The target is an anti-sigma B factor antagonist from Gammaproteobacteria.

Target sequence: MNEINNDREVMSFEGDMTIYTAESIKQDLFSEISKKKHIDVDLSDVSEFDTAGFQALIFGKKYASDSGIELRICGASEAVSEVFQLYGMSDVLESHHES

Starting binder sequence: MKRLSKARRRELAVMFEEMEPSLPILAEEFGFTEEEMRRRYRRAKKAFLETVKEQNAEDELLN

Predicted starting complex, target first:
Amino acid sequence: MNEINNDREVMSFEGDMTIYTAESIKQDLFSEISKKKHIDVDLSDVSEFDTAGFQALIFGKKYASDSGIELRICGASEAVSEVFQLYGMSDVLESHHES
Amino acid sequence: MKRLSKARRRELAVMFEEMEPSLPILAEEFGFTEEEMRRRYRRAKKAFLETVKEQNAEDELLN
Repeated sequence: MNEINNDREVMSFEGDMTIYTAESIKQDLFSEISKKKHIDVDLSDVSEFDTAGFQALIFGKKYASDSGIELRICGASEAVSEVFQLYGMSDVLESHHES
Repeated sequence: MKRLSKARRRELAVMFEEMEPSLPILAEEFGFTEEEMRRRYRRAKKAFLETVKEQNAEDELLN
């Protein structure tokens, strides 16, 4: 499988990740995954983050994995971090690739 | 936990209910066993529900 670029693409989302934007978020992620580059998603400018936004992000991450693309979260606003903290998952927001 | 608005308490409670069917996918995508993911979820939900109960009671005393 030599279709994957070593280059990484940074994708930024800002404002609302909610029911009104969830479909647009998914379509943007699909478009980026089709480029066969690994993706760092920057959520540091997200001001609102609800269930639909979280589900769109997880769906995109699964779709990337199924396509051989690594999708990482490289930045998180307070709104995003609170949701991950709520689930006891703050540690997954660390961007470590070296173990 | 910081003090939450009443609307935020309701929103987060819905999020816990909606997340439970997704725990296997979440475990897979973040490299946890299903058992560990379920343990994290249950601990977090319990702490959240206790916090909501306390804040609801405080709201009643302040009114």

The site on the target is mostly helical. One side carries T51, F54, Q55 and I58, with the acidic D50 at one end and the basic K61 and K62 at the other. The other side offers the largely nonpolar V83, L86, Y87, M89 and V92, along with the loop residue G88 and the acidic E82 and D91.

The binder is a 63-residue minibinder that meets this site mainly through two helices. Each mutant is made from the running best and compared with it, and every substitution is in the binder. All structures here are models, so every effect on binding is a prediction rather than a measurement.

Problem 1. What does M19→F, in helix 1, do to the starting design?

Solution. Computed binding goes down sharply. Binder M19 rests against target F54 and Y87, whereas the phenylalanine mutant cannot be placed reliably on the target. A rigid ring may not fit where a flexible chain does. The starting design remains the running best.

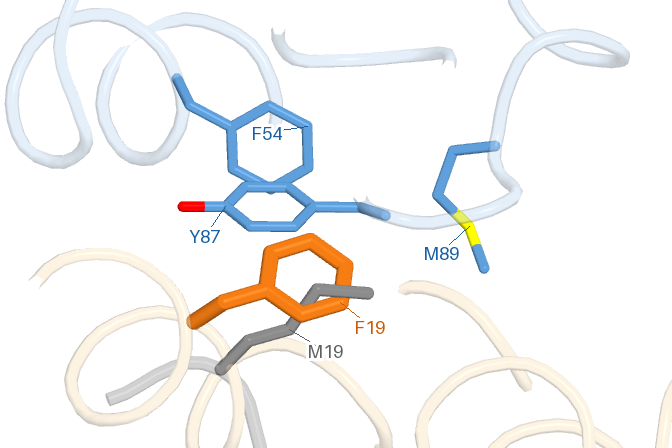
M19→F with target F54, Y87 and M89, the old side chain in gray, the new one in orange and target residues in blue. Only one of the repeated predictions is pictured each time, with dashes for its possible hydrogen bonds; the text goes by what most predictions agree on, which may be fewer bonds.

Problem 2. How does M15→I, one turn earlier in the helix, fare?

Solution. It ranks far lower. Binder M15 touches target T51 and V83, and its backbone hydrogen-bonds to target Y87. With isoleucine, the model finds no convincing arrangement of the two proteins. Both residues are nonpolar, so shape, perhaps the branch next to the backbone, is the likelier difficulty.

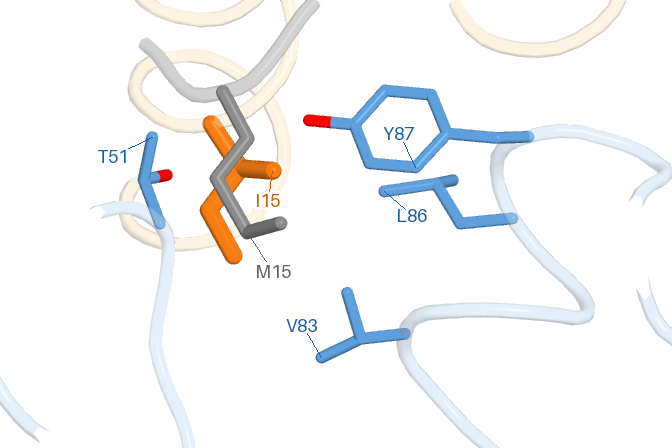
M15→I beside target T51, V83, L86 and Y87.

Problem 3. What follows from S22→M/E29→V, both in helix 1?

Solution. The mutant comes out ahead in the prediction and becomes the running best. Binder S22 has no stable partner, while the longer M22 reaches target Q55 and I58. Binder V29 gives up the glutamate's hydrogen bond to target S65 but still lies against K61 and K62. The added packing plausibly outweighs that loss and a new approach of binder E28 to the like-charged target D66, though neither substitution is tested alone.

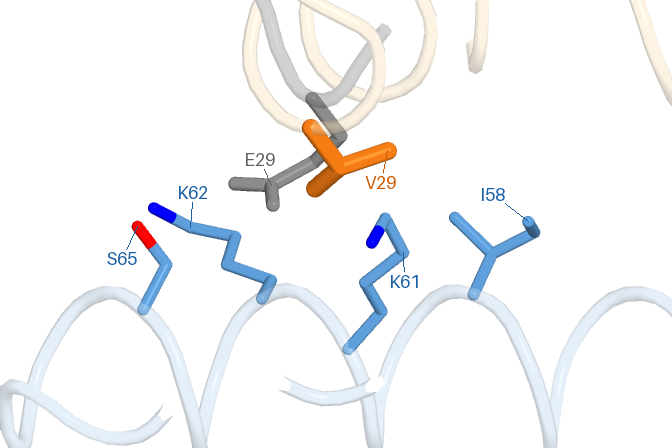
E29→V with target I58, K61, K62 and S65.

Problem 4. Where does R8→W/M19→I/M22→N/A44→L rank?

Solution. It ranks far lower. In the running best, binder M19 meets target F54 and Y87, binder M22 meets Q55 and I58, and binder A44 sits on Y87, while binder R8 has no regular partner. The mutant yields no trustworthy complex, so contacts cannot show which substitution is responsible.

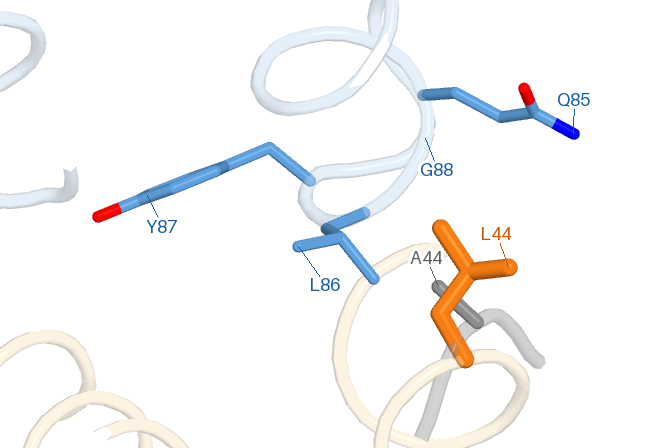
A44→L near target Q85, L86, Y87 and G88.

Problem 5. What is the effect of K2→E/M15→N/M19→L/F48→H?

Solution. Computed binding stays about the same, and the running best is kept. Binder L19 preserves the packing on target F54 and Y87, and binder N15 leaves V83 but makes backbone hydrogen bonds with T51 and Y87. The salt bridge from binder K2 to target E82 disappears, and binder positions 12, 16 and 48 largely release target L86. New contacts, from binder A13 to target T51 and binder V14 to target L86, may compensate.

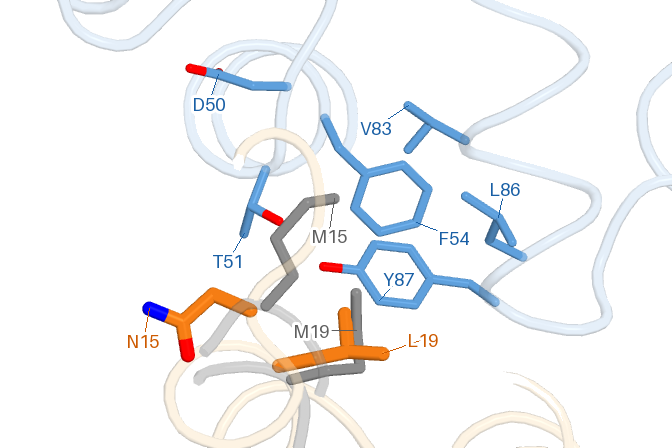
M15→N/M19→L among target D50, T51, F54, V83, L86 and Y87.

Problem 6. How does M15→S/M19→R/M22→W/A44→I compare?

Solution. It comes out behind in the prediction. Binder S15 only grazes target T51, where methionine covers T51, V83 and Y87. Binder R19 leaves target F54 and hydrogen-bonds to the L86 backbone. Binder W22 adds target F59, and binder position 44 shifts from Y87 to L86 and G88. Lost packing at 15 and 19 is a reasonable explanation, but the effects cannot be separated.

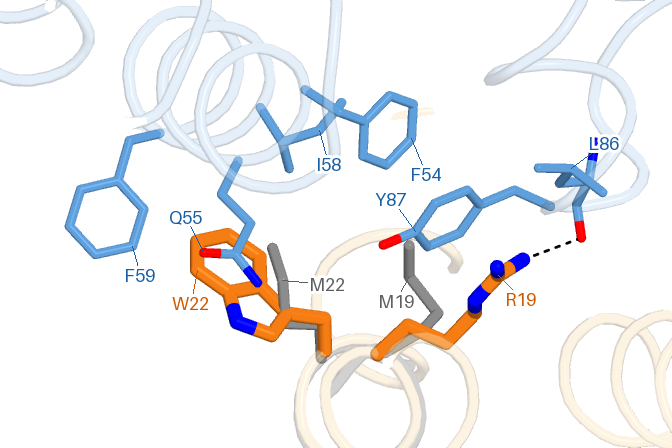
M19→R/M22→W with target F54, Q55, I58, F59, L86 and Y87.

Problem 7. What happens with V29→M, late in helix 1?

Solution. Computed binding goes down by a large margin. Like valine, binder M29 touches target K61 and K62, and it also reaches I58. Binder F32 loses target V92, but other contacts appear, including salt bridges to target E78 and E82. The contacts do not explain so large a drop.

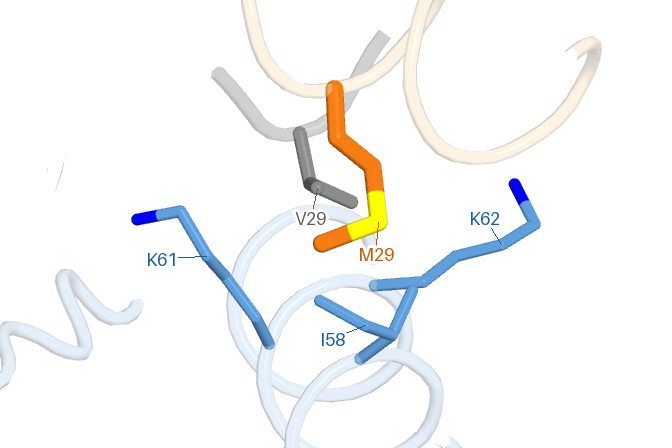
V29→M beside target I58, K61 and K62.

Problem 8. How does shortening a helix 1 side chain, L26→V, turn out?

Solution. The mutant ranks higher and is the new running best. Binder V26 keeps the leucine's partners, target F54, I58 and M89. Elsewhere, binder E18 gains a hydrogen bond to target T51 and binder I25 reaches I58, while binder M15 slips off T51. The smaller side chain may let the helix settle more comfortably.

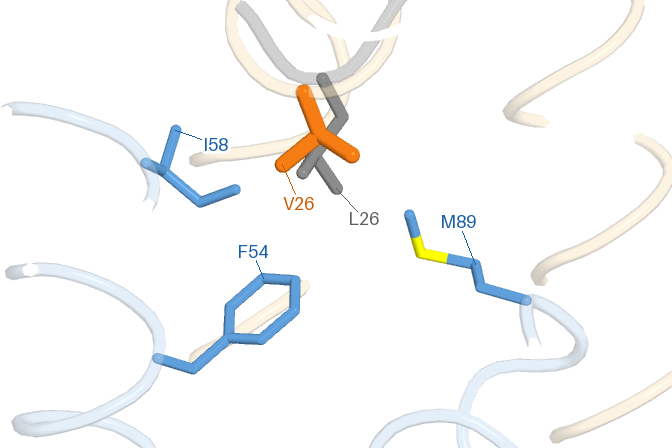
L26→V with target F54, I58 and M89.

Problem 9. What does L12→I/M15→E/F16→W/V29→S do?

Solution. It comes out far behind in the prediction. Binder I12 and W16 keep their predecessors' partners. Binder E15, however, loses target V83 and Y87 and brings a negative charge close to D50, although it hydrogen-bonds to T51. Binder S29 loses target K62, and binder E18 loses T51. Charge repulsion and thinner packing could both contribute.

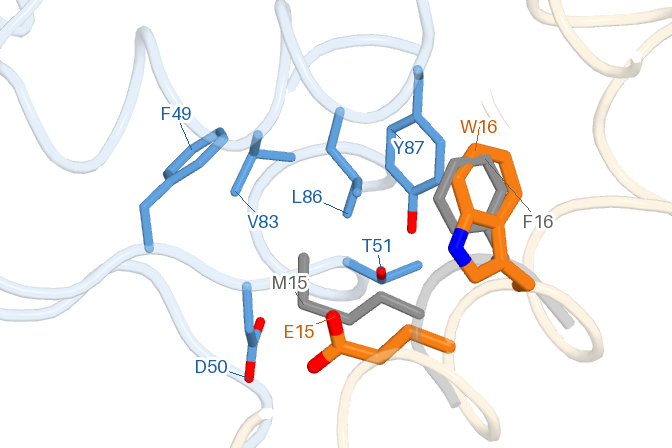
M15→E/F16→W among target F49, D50, T51, V83, L86 and Y87.

Problem 10. How does M15→P/F30→L/A44→D/F48→L, spanning both helices, fare?

Solution. Computed binding goes down steeply, and no dependable complex emerges. The replaced binder residues cover much of the target site: M15 at D50, V83 and Y87, F30 at I58, K61, M89 and V92, A44 at Y87, and F48 at L86. Proline tends to disrupt helices, which makes it one suspect among several.

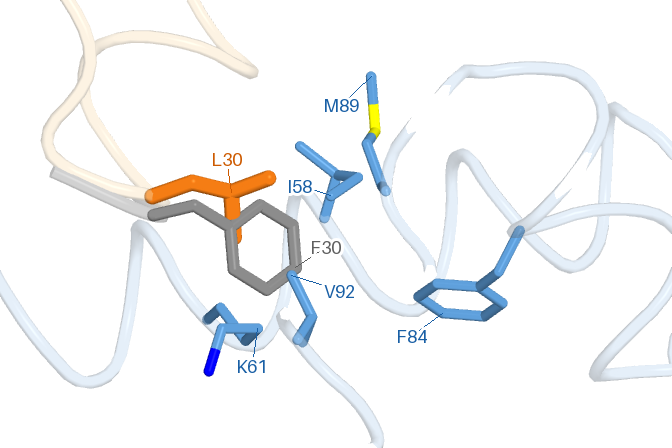
F30→L with target I58, K61, F84, M89 and V92.

Problem 11. What is predicted for M15→E/M19→E?

Solution. This mutant ranks far lower. Binder E15 hydrogen-bonds to target T51 but again sits near the acidic D50. Binder E19 holds no lasting contact where methionine meets target F54 and Y87, and binder F16 and E18 lose Y87 and T51 respectively. Carboxylates seem poorly suited to a nonpolar patch with an acidic edge.

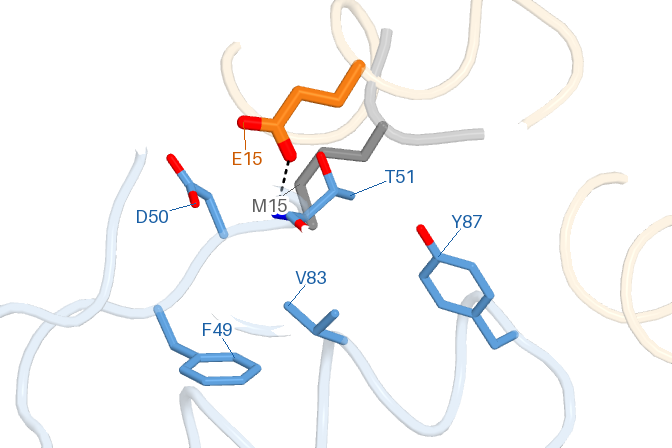
M15→E near target F49, D50, T51, V83 and Y87.

Problem 12. What does F32→T, in the loop between the helices, change?

Solution. Computed binding goes down. Binder F32 leans on target V92, while the small, polar threonine finds no consistent partner. Losing that nonpolar cover probably costs more than a new contact between binder M19 and target M89 returns.

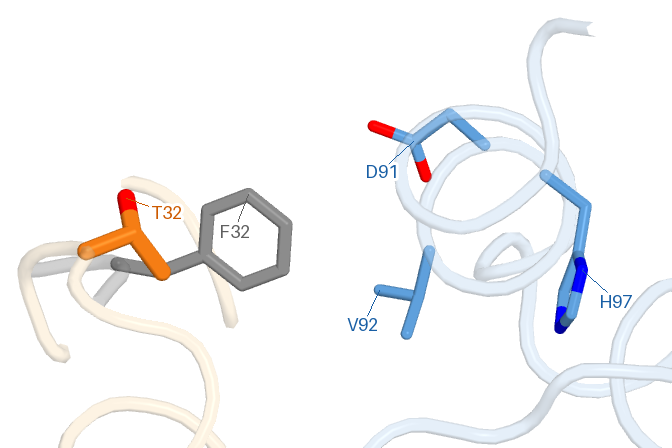
F32→T with target D91, V92 and H97.

Problem 13. Where does M19→V rank on its own?

Solution. It ranks about level with the running best and is not carried forward. Binder V19 touches target F54 and Y87, as methionine does. Together with the leucine and phenylalanine mutants, this suggests that the position accepts some smaller aliphatic side chains more readily than a ring.

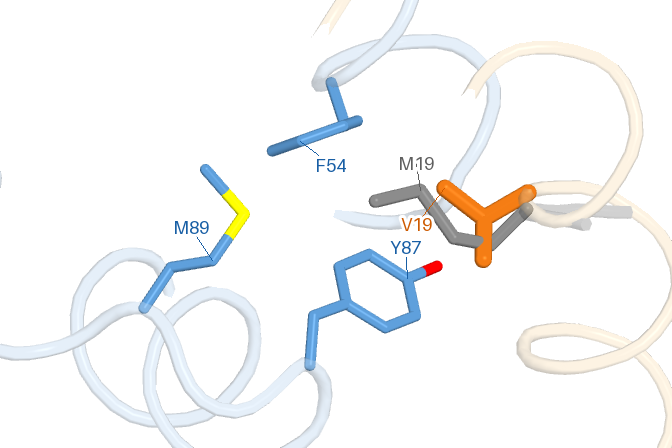
M19→V beside target F54, Y87 and M89.

Problem 14. How does M37→W/A44→K, in helix 2, compare?

Solution. It comes out behind in the prediction. Binder W37 retains the methionine's contact with target M89, while binder K44 lies on G88 instead of the alanine's partner, Y87. Either the added bulk at 37 or the long, charged chain at 44 could be responsible.

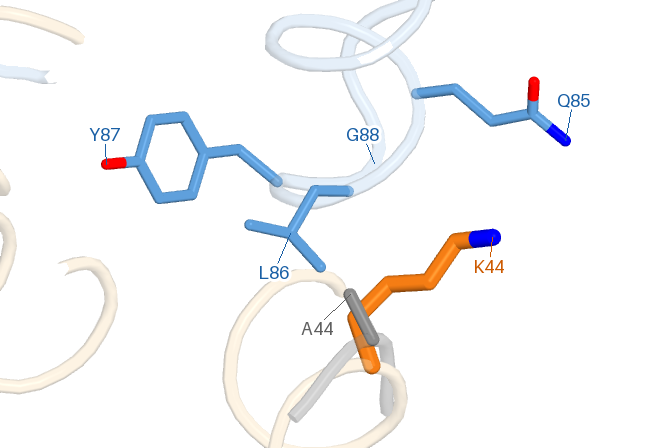
A44→K near target Q85, L86, Y87 and G88.

Problem 15. What follows from R40→H, also in helix 2?

Solution. Computed binding goes down a long way. Binder R40 hydrogen-bonds to the backbone of target G88 and forms a salt bridge with D91. Histidine, shorter and mostly uncharged, does neither, which suggests that a polar link here matters.

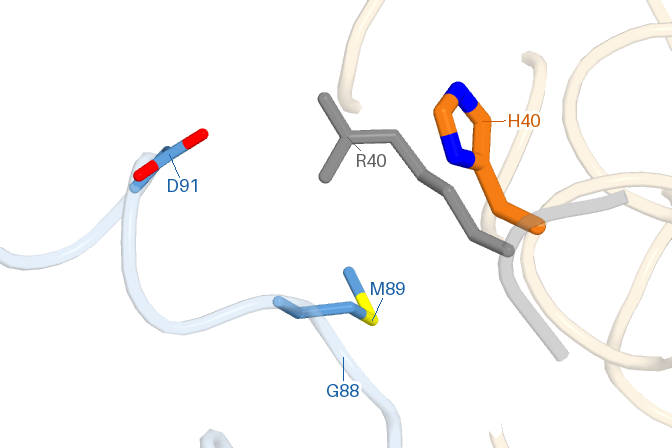
R40→H with target G88, M89 and D91.

Problem 16. What is the effect of F16→L/I25→D/F30→Y/R40→N?

Solution. Computed binding goes up, and all four substitutions enter the running best. Binder N40 lacks the salt bridge to target D91 but hydrogen-bonds to the backbone of Y87 and G88. Binder L16 keeps target L86 and loses Y87. Binder Y30 keeps target K61, M89 and V92 and loses I58, which binder D25 now only brushes. Since packing mostly shrinks, the contacts do not readily explain the gain, and no single substitution can be credited.

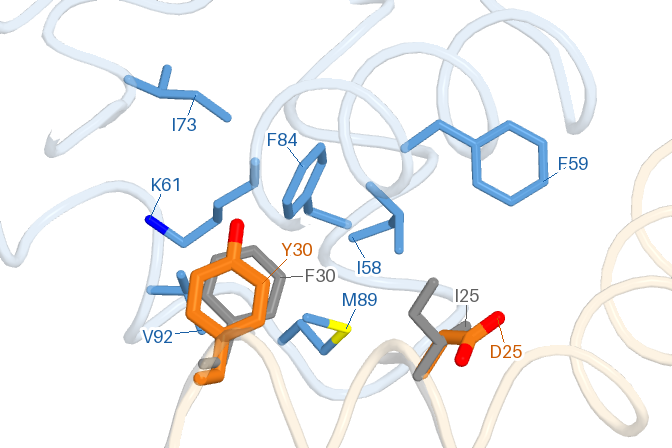
I25→D/F30→Y among target I58, F59, K61, I73, F84, M89 and V92.

Problem 17. How does D25→I/F32→W turn out?

Solution. It comes out about even in the prediction, so the running best stands. Binder I25 packs against target I58 and F59, where aspartate makes only glancing contact, but binder N40 loses its hydrogen bond to Y87. Neither ring at binder position 32 steadily engages the target in this background. Aspartate at 25 therefore seems unlikely to account for the previous gain alone.

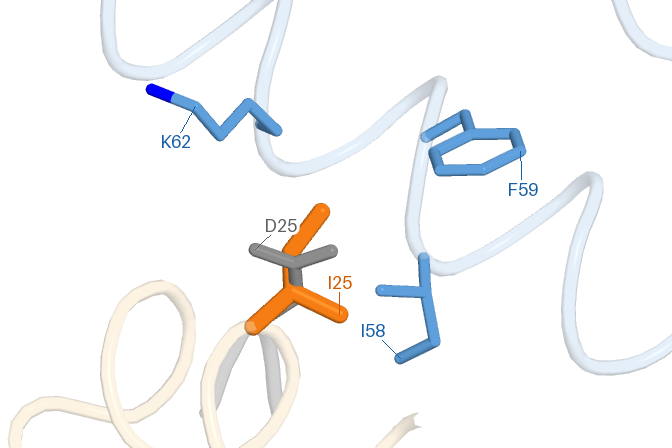
D25→I beside target I58, F59 and K62.

Problem 18. What happens when N40→R restores the arginine?

Solution. Computed binding is essentially unchanged, and asparagine stays. Binder R40 trades the hydrogen bond with the target Y87 backbone for the salt bridge with D91. Both side chains bond to the backbone of target G88, which histidine does not, so that shared link may be the important one.

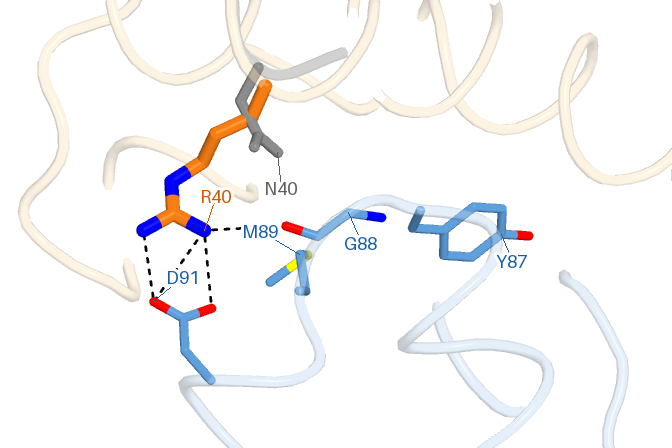
N40→R with target Y87, G88, M89 and D91.

Problem 19. Where does L12→I/M22→V/V29→S/N40→E rank?

Solution. It ranks far lower, with no credible placement on the target. In the running best, binder L12 touches target L86, binder M22 touches F54 and Q55, and binder V29 touches I58, K61 and K62. A glutamate side chain at 40 cannot ordinarily donate hydrogen bonds to the target backbone as asparagine can, but the other substitutions may matter too.

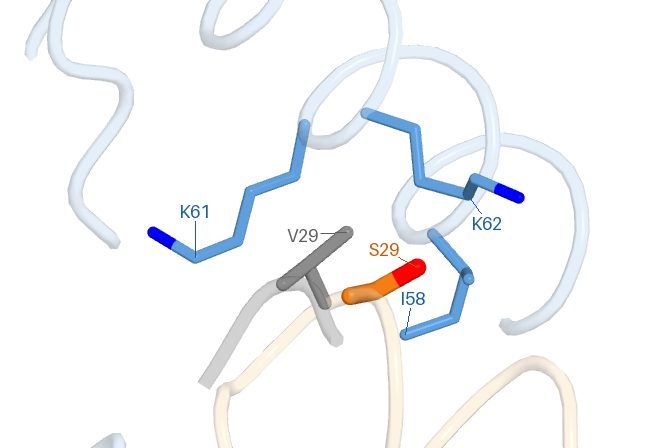
V29→S near target I58, K61 and K62.

The best design overall is the mutant of Problem 16, which ranks far higher than the start and has a confidently predicted interface. It differs from the start by F16→L/S22→M/I25→D/L26→V/E29→V/F30→Y/R40→N.

Final sequence: MKRLSKARRRELAVMLEEMEPMLPDVAEVYGFTEEEMRRNYRRAKKAFLETVKEQNAEDELLN

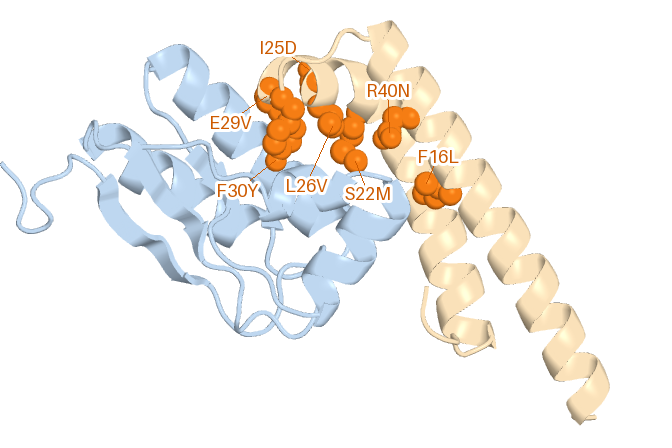
The whole final complex, with the target in pale blue, the binder in pale orange and side chains that differ from the start as orange spheres.

Against this target, the predictions favor a helix with a nonpolar face of carefully sized side chains. Binder position 19 suits methionine or valine against target F54 and Y87, and leucine is tolerated in combination. Methionine at 15 covers target D50 and V83, with asparagine likewise tolerated in combination. The best design places methionine at 22 by target F54 and Q55, compact valines at 26 and 29 around I58, and an aromatic ring at 30 against K61, M89 and V92. Binder L12, L16 and F48 surround target L86, and binder M37 meets M89, though none of these is tested alone. At binder position 40, the predictions favor asparagine or arginine, either of which can hydrogen-bond to the backbone of target G88.

The single substitutions they disfavor are isoleucine at 15, phenylalanine at 19, methionine at 29, histidine at 40 and, where the loop touches target V92, threonine at 32. Combined mutants also caution, less directly, against glutamate or proline at 15, a charge at 19, serine at 29 and larger replacements for alanine at 44. Throughout, predicted binding appears to depend more on how well each side chain fits than on how much of the target it touches.